Our target is a DUF2147 domain-containing protein.

Here is its sequence: MMVLLAVAFGALPVWAGPKWKNLGDFTADGQAKEIAVGREISEIAIDVKEGSVIINTLWVREGAAKTEYTVGKRMNKGDATHFIKLGGKRMVTGFRISDGARGRYRVSVK

And here is the starting antibody Fv: VH: EVQLQQSGTVLARPGTSVKMSCKASGYTFTIDVTHWVKQRPGQGLEWIGSIIPSFGLTNYKQKFKGKAKLTAVTSASTAYMEVNSLTNEDSAVYYCTRGWIFRGMEYWGQGTLVTVSA VL: DIQMTQTTSSLSASLGDRVTIGCRASQDIKGELNWYQQKPDGAVRLLIYYNSRLHSGVPSRFSGSGSGTHFSLTISNLEQEDIGTYFCHQDPSTDWTFGSGTKLEIK

Backbone model:
């Protein structure tokens, strides 16, 4: 009880590390999604919000350069979030995502 | 309407440098990518490099590293390219372009003619 | 480097014709291909991006198709204003490369 009281009295703000930024929810309708980023990021998260999605590829653009990440994966609502680590902070201009299966998914970055 | 206005014709001597400009109008000079393209007389188009003006992030084709230098002044909506150690091979029209992240080179300037002669 | 090949350097056609211009990449470019038109006066514009997407303001008589390493630009119902040189262009991971161009003339 005393330890619990000390934690409950710990009214000092807890400053979390970098938070995930939501870049939007998308319908996986087979039309490529072009998503503006315009910031330094180190990681991308994709999680299914409705039904099923297939994510084929994700292209990361850094100015004139771009890198393909093959996801190649069907994901359903309730599945674990899919993460892509970029190997440190990178100045990302945007993404292009190839999708399918008509579900909905959320793209976030940190 | 988006327009890219480039600086005028340059007559230059071998061994000198030239700095040319590309001013955007019709919207805020933003996070878009500005590209530079070379075209020698009677020849095709050759990509030189790119800059994201707001971050100063540059990419160069290998042959132009050290030869071309890309800069930008975001508050003036203007990108610049300097080409050094000029030779006859640098005589060309130089285009600036810009485009949204995956849309290629959507808008083109009118070109800057550079002529290098003794 | 990815090389872009346009084997036809010059093409003559009549008004109203359907014209097809080819472009080949030295490796699979996954549809990362654009088409540009350069007018005789030097002005350049984007026609097609991402293989088949029509750029804003470009007439629907222009279309792009292909996959892998083989791509084509088709102009249906050729008009006088279509005179110029057509360049394919690939958007790779690091270097941007143009084809050598195909000059289109009206007979």
């Amino acid at each position: 009880m005393m330890v619990l009281l000390a934690v409950a009295f710990g009214a000092l703000p807890v400053w979390a590390g970098p938070k995930w930024k939501n870049l939007g929810d998308f319908t996986a309708d087979g039309q490529a999604k072009e998503i503006a980023v315009g910031r330094e990021i180190s990681e991308i998260a994709i999680d299914v919000k409705e039904g099923s999605v297939i994510i084929n590829t994700l292209w990361v653009r850094e100015g004139a350069a771009k890198t393909e990440y093959t996801v190649g994966k069907r994901m359903n609502k309730g599945d674990a979030t899919h993460f892509i680590k970029l190997g440190g902070k990178r100045m990302v201009t945007g993404f292009r995502i190839s999708d399918g299966a008509r579900g909905r998914y959320r793209v976030s970055v940190k | 309407e988006v327009q890219l206005q480039q600086s005028g014709t340059v007559l230059a001597r071998p061994g000198t440098s030239v700095k040319m400009s590309c001013k955007a109008s019709g919207y805020t000079f933003t996070i878009d990518v500005t590209h530079w393209v070379k075209q020698r007389p009677g020849q095709g188009l050759e990509w030189i490099g790119s800059i994201i003006p707001s971050f100063g992030l540059t990419n160069y084709k290998q042959k132009f590293k050290g030869k071309a230098k890309l800069t930008a002044v975001t508050s003036a909506s203007t990108a610049y390219m300097e080409v050094n150690s000029l030779t006859n091979e640098d005589s060309a029209v130089y285009y600036c372009t810009r485009g949204w992240i995956f849309r290629g080179m959507e808008y083109w300037g009118q070109g800057t003619l550079v002529t290098v002669s003794a | 480097d990815i090389q872009m090949t346009q084997t036809t350097s010059s093409l003559s056609a009549s008004l109203g014709d359907r014209v097809t211009i080819g472009c080949r990449a030295s490796q699979d470019i996954k549809g990362e291909l654009n088409w540009y038109q350069q007018k005789p006066d030097g002005a350049v514009r984007l026609l097609i991006y991402y293989n088949s997407r029509l750029h804003s303001g470009v007439p629907s008589r222009f279309s792009g198709s292909g996959s892998g390493t083989h791509f084509s630009l088709t102009i249906s119902n050729l008009e006088q204003e279509d005179i110029g040189t057509y360049f394919c262009h690939q958007d790779p991971s690091t270097d941007w490369t143009f084809g050598s161009g195909t000059k289109l003339e009206i007979k």

Every structure and outcome you'll hear about is computed rather than measured, and real binding may differ.

We begin with heavy V33H + W100V + F102A, numbering each chain sequentially. Val33 rests on the target's Gly63, Trp100 on its Ala36, and Phe102 against its Trp59, Arg61, Phe95 and Arg96. This form is predicted to grip far less tightly than the starting design, which remains the template, our best so far. No reliable bound arrangement emerges. Losing the aromatic surface of Trp100 and Phe102 may be why, but we can't separate the mutations.

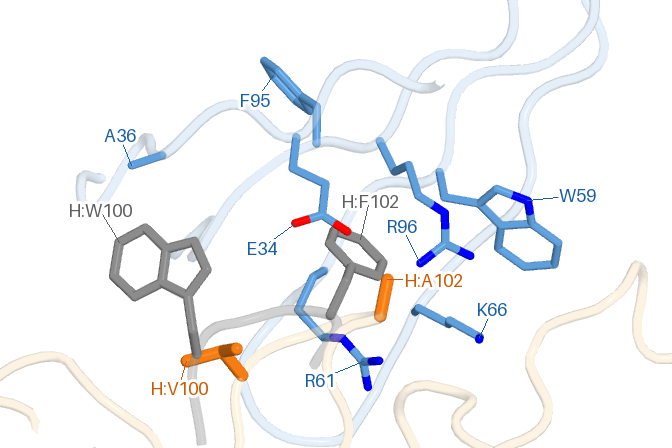
Heavy F102A + W100V is overlaid on the earlier pose, with old side chains gray, new ones orange, and target residues including Ala36, Trp59 and Arg96 blue. Each close-up shows one of several predicted models, with close polar atoms joined by dashes; some don't hold up in repeat predictions, and the text doesn't count them.

Next comes heavy F102Y + light S93V. We've met Phe102; Ser93 hydrogen-bonds to target Lys66, backbone to backbone. As for this pair, the binder ends up binding far worse in the prediction. Its placement is uncertain, perhaps because the site around the ring can't accommodate a hydroxyl, or because branched valine disturbs the backbone pairing.

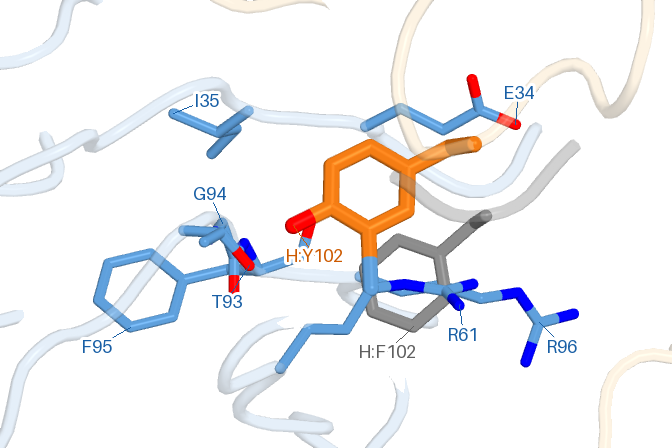
Heavy F102Y appears with target Arg61, Phe95 and Arg96.

Consider light R53K, where the arginine only grazes target Ala32. This mutation tends to improve predicted binding, and it enters the template. The lysine keeps the positive charge but finds no lasting partner on the target, so the contacts don't explain the gain.

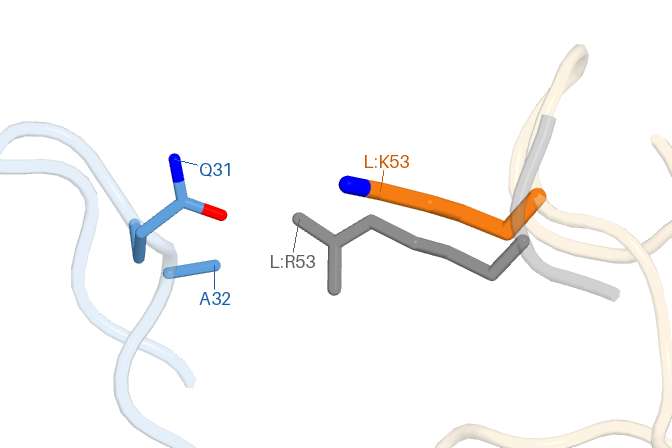
Light R53K is shown with target Gln31 and Ala32.

Now take heavy L57I + I101G + light Y50D. Leu57 brushes target Glu62 and Gly63, Ile101 lies against target Ala36, Arg61, Thr93 and Gly94, and Tyr50 leans on target Arg96. Judged against the template, this variant's modelled hold is looser. Ile57 meets target Met91, while Gly101 keeps only a backbone hydrogen bond to Arg61. Asp50 forms a salt bridge with Arg96, but light Glu32 loses its own, and Asp50 sits near the target's negative Glu34. Lost packing and charge repulsion are both plausible costs.

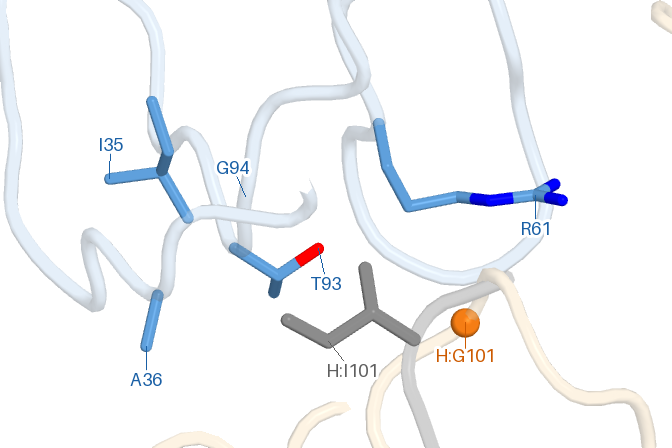
Heavy I101G appears with target Ala36, Arg61, Thr93 and Gly94.

In heavy R103K + light S93Y, we replace the arginine that pairs with target Glu34 and the serine bonded to the backbone of target Lys66. The change is predicted to hurt binding badly, and leaves no dependable pose. Lysine keeps the charge but may miss arginine's reach and geometry, or tyrosine may crowd the light loop.

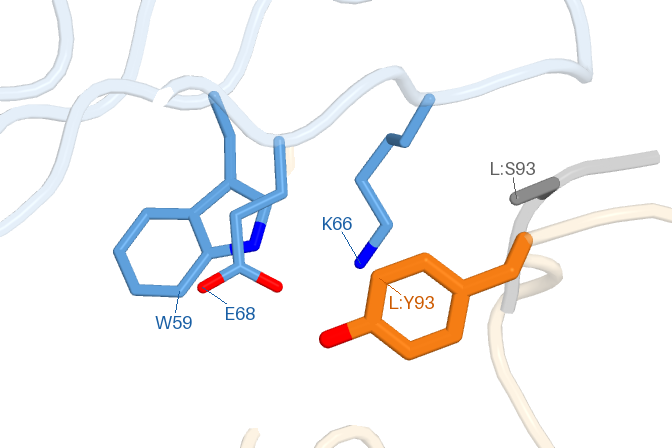
Light S93Y is drawn with target Trp59, Lys66 and Glu68.

The next step is heavy I31T + F102L + light T94V. Ile31 touches target Gly38 and Thr93, Phe102 fills its site by target Trp59 and Arg96, and Thr94 touches target Ala65. This form is expected to grip far less tightly, and it can't be placed with confidence. Leucine is hydrophobic but may be a poor substitute for a flat ring, though the other mutations could contribute.

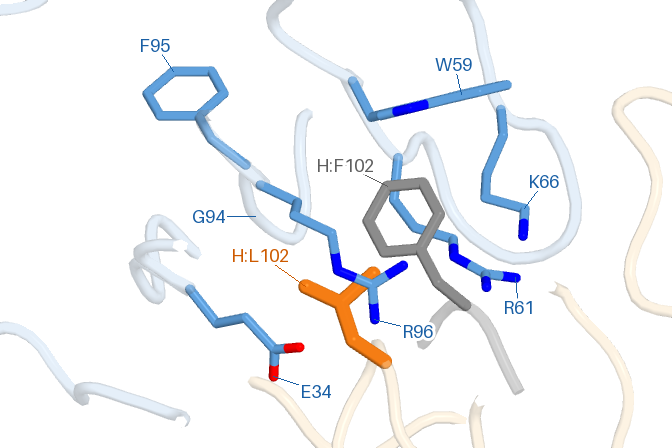
Heavy F102L appears among target Trp59, Arg61, Phe95 and Arg96.

Light T94V returns in heavy V33L + light T94V. In the template, Val33 just reaches target Gly63, and Thr94 sits against target Ala65. With these two, the binder ends up with better predicted binding, and both are carried forward. Leu33 settles onto target Gly63 and Ala64, while Val94 only skims Ala64 and Ala65. The longer leucine probably fills space beside this loop of small residues, although it isn't tested alone.

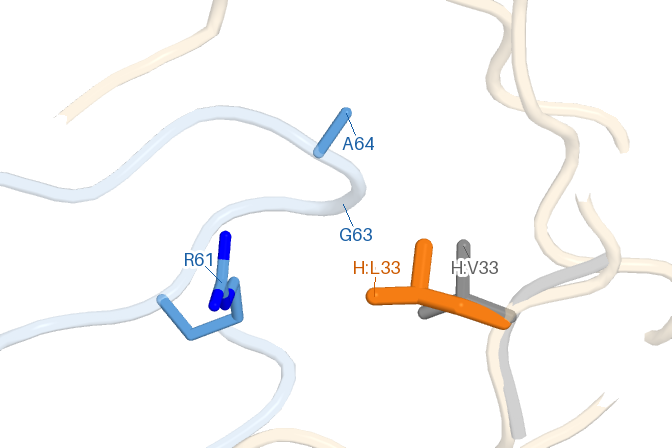
Heavy V33L is shown beside target Arg61, Gly63 and Ala64.

Consider light P92A, at a proline in faint contact with target Trp59 and Lys66. It tends to worsen computed binding, so the proline stays. Alanine retains only the touch on Lys66, and heavy Phe102 loses Trp59 while picking up target Glu34. Such a small side chain may leave the packing around Trp59 less well supported.

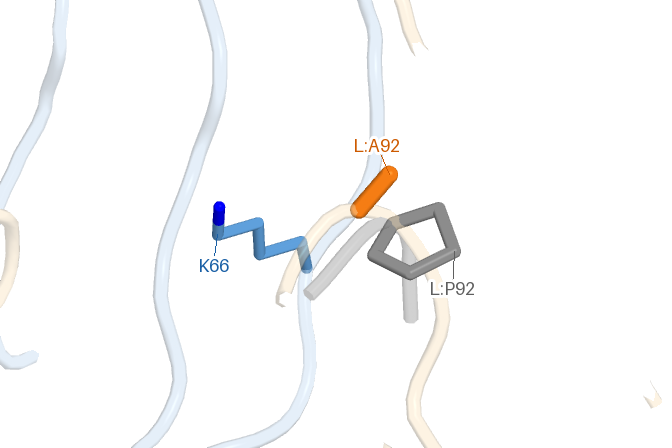
Light P92A is drawn with target Lys66.

Now we have heavy I31L + light Y50P + P92K. Ile31 contacts target Gly38 and Thr93, Tyr50 lies on target Arg96, and Pro92 grazes target Trp59 and Lys66. Against the template, the predicted hold is firmer, and all three mutations are kept. Leu31 retains Gly38, Pro50 hardly reaches Arg96, and Lys92 brushes the same residues as the proline did. Elsewhere, light Lys30 comes to rest on Trp59. The benefit may be indirect, since the mutated positions gain no contacts themselves.

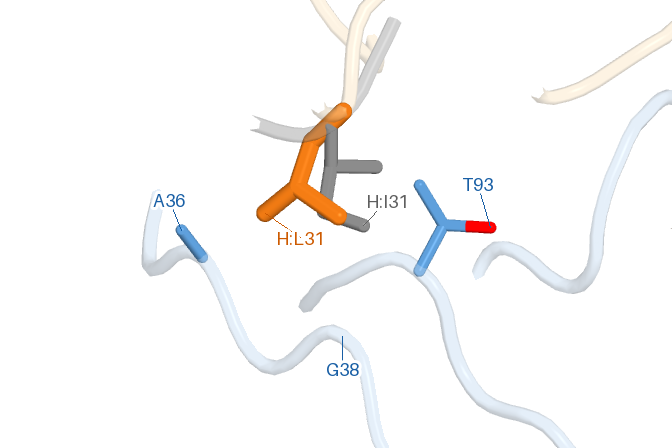
Heavy I31L appears with target Ala36, Gly38 and Thr93.

Heavy F102Q + light D91R replaces the ring beside target Trp59 and an aspartate that forms salt bridges with target Arg61 and Lys66. The change hurts modelled binding severely. We have no trustworthy pose to read, but putting arginine opposite positive residues probably turns attraction into repulsion, and glutamine is unlikely to pack as the ring does.

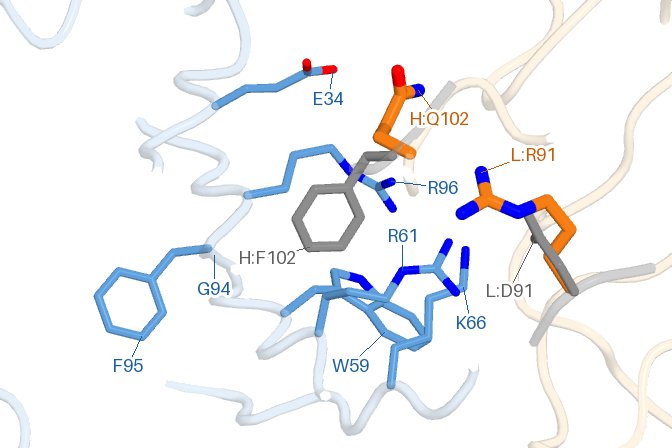
Heavy F102Q + light D91R is overlaid on the earlier pose, with target Trp59, Arg61, Lys66 and Arg96.

With heavy F55T + F102R, we change that same ring along with Phe55, which covers target Gly38 and Met91. This form is predicted to grip much less tightly, and its position on the target is unresolved. Arg102 would bring positive charge among the target's Arg61, Lys66 and Arg96, a likely source of trouble.

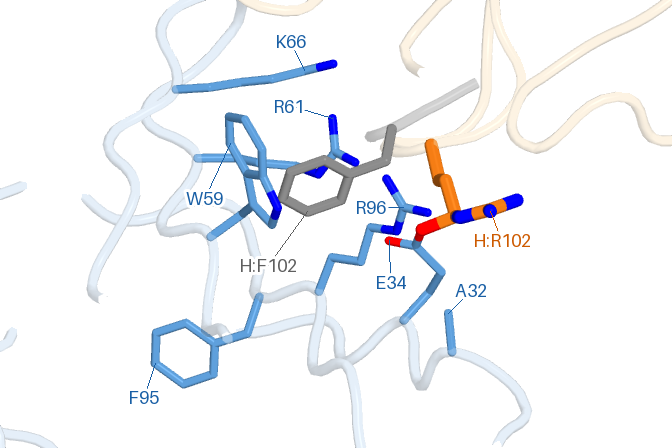
Heavy F102R is shown with target Trp59, Arg61, Lys66 and Arg96.

On to heavy S50R + light K30N. Ser50 lightly touches target Ala64, while Lys30 lies on target Trp59 and pairs with target Glu68. Here the binder ends up far worse in computed binding, with no convincing complex. Arginine may be too large for the space by Ala64, and neutral asparagine can't keep the salt bridge; either could matter.

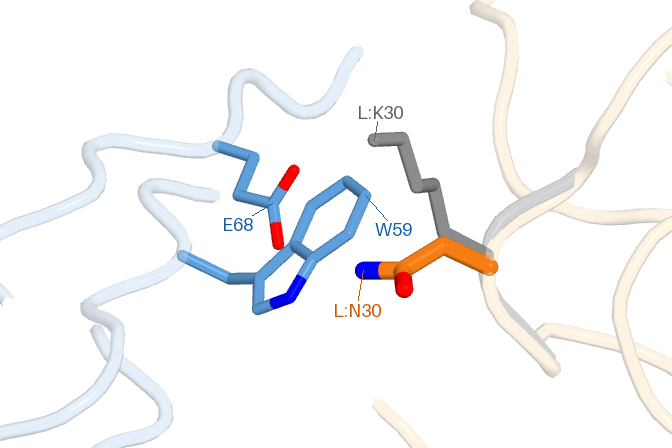
Light K30N is overlaid on the earlier pose beside target Trp59 and Glu68.

Consider heavy F55G + L57I + N59D. Phe55 touches target Gly38 and Met91, Leu57 also touches Met91, and Asn59 hydrogen-bonds to the backbone of target Ala64. The combination tends to leave predicted binding about where it was, and the template stands. Gly55 has no stable contact, but Ile57 and Asp59 preserve their predecessors' interactions. That suggests the ring at 55 is dispensable, at least in this company, and points toward F102R as the larger problem in F55T + F102R.

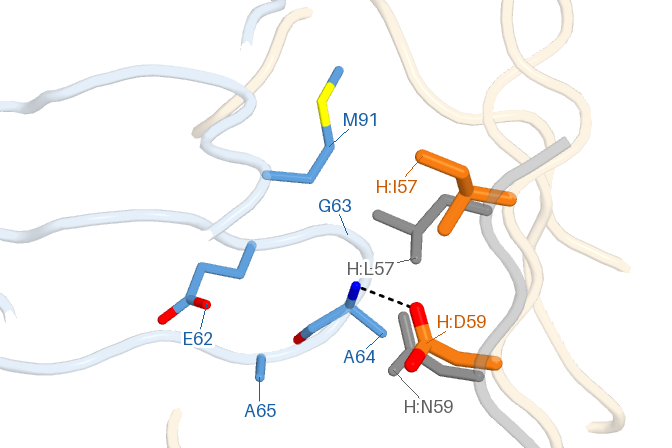
Heavy N59D + L57I appears with target Gly63, Ala64 and Met91.

Next is heavy I101E + R103F. The side chain of Ile101 rests on target Ala36, Thr93 and Gly94, and Arg103 pairs with target Glu34. This change is expected to hurt binding greatly, and no clear pose survives. Phenylalanine can't form the salt bridge, and glutamate may pay a penalty for burying its charge.

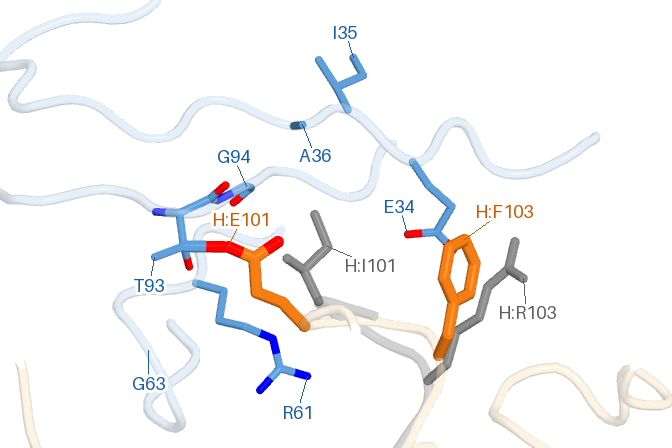
Heavy I101E + R103F is drawn with target Glu34, Ala36, Arg61 and Thr93.

Heavy R103L changes only the arginine paired with target Glu34. Compared with the template, its predicted hold is looser. Leucine makes no sustained contact, and although heavy Leu31 picks up target Ala36, that apparently doesn't compensate. Because this mutation comes alone, it is more direct evidence that the salt bridge contributes.

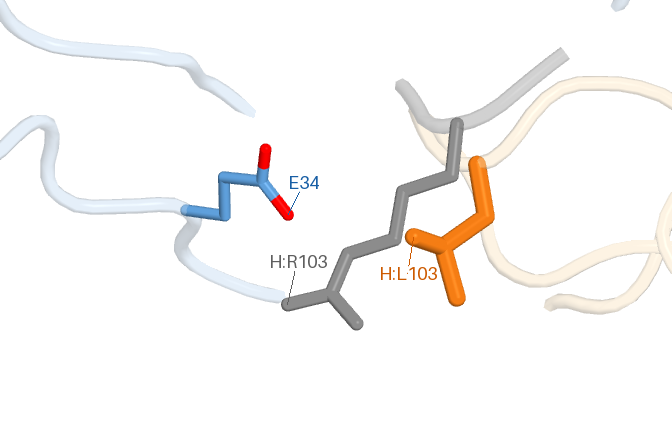
Heavy R103L is shown with target Glu34.

Now take heavy I52V + I101Q. Ile52 contacts target Gly63 and Thr93; Ile101 lies on target Ala36, Thr93 and Gly94, with its backbone bonded to target Arg61. This form is predicted to grip more tightly, and becomes the template. Val52 keeps Thr93. Gln101 keeps the backbone bond, rests on Thr93 and adds a hydrogen bond to it. Other contacts shift: heavy Leu31 gains Ala36, for instance, while light Asp91 loses its salt bridge to Arg61. A neutral amide may suit threonine's hydroxyl without the cost of burying a charge, but the credit belongs to the pair.

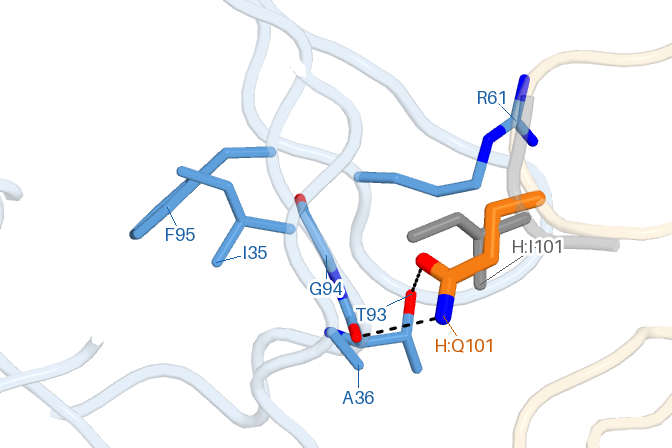
Heavy I101Q appears with target Ala36, Arg61, Thr93 and Gly94.

That gives us the best design overall, predicted to bind far better than the start. It carries heavy I31L + V33L + I52V + I101Q and light Y50P + R53K + P92K + T94V.

Here is its sequence: VH: EVQLQQSGTVLARPGTSVKMSCKASGYTFTLDLTHWVKQRPGQGLEWIGSIVPSFGLTNYKQKFKGKAKLTAVTSASTAYMEVNSLTNEDSAVYYCTRGWQFRGMEYWGQGTLVTVSA VL: DIQMTQTTSSLSASLGDRVTIGCRASQDIKGELNWYQQKPDGAVRLLIYPNSKLHSGVPSRFSGSGSGTHFSLTISNLEQEDIGTYFCHQDKSVDWTFGSGTKLEIK

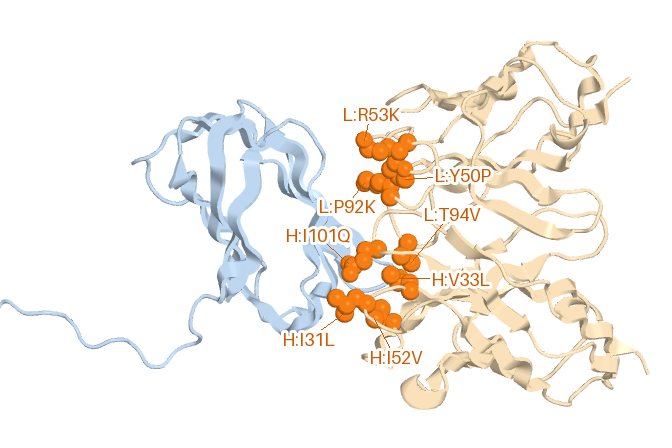
The whole final complex has the target in pale blue, the binder in pale orange, and side chains that differ from the start as orange spheres.

So what does this target want? The predictions favor phenylalanine at heavy 102, against the target strands bearing Trp59, Arg61 and Arg96. Every replacement fares far worse, though always alongside other mutations. Around that ring they favor complementary charges: heavy Arg103 for target Glu34, light Lys30 for target Glu68, light Asp91 for target Lys66, and light Glu32 for target Lys66 and Arg96.

At the target's Gly63 and Ala64 loop, they favor leucine at heavy 33 together with valine at light 94, while heavy Asn59 and light Trp96 hydrogen-bond to the loop's backbone. Near target Ala36, Gly38 and Thr93, they favor aliphatic residues at heavy 31 and 52 and an uncharged hydrogen-bonding side chain at heavy 101.

They argue against leucine at heavy 103 and alanine at light 92, each tested alone. With less certainty, they also warn against glycine or glutamate at heavy 101, extra bulk at heavy 50 or light 93, and a positive charge at heavy 102 or light 91, where the target already presents its own.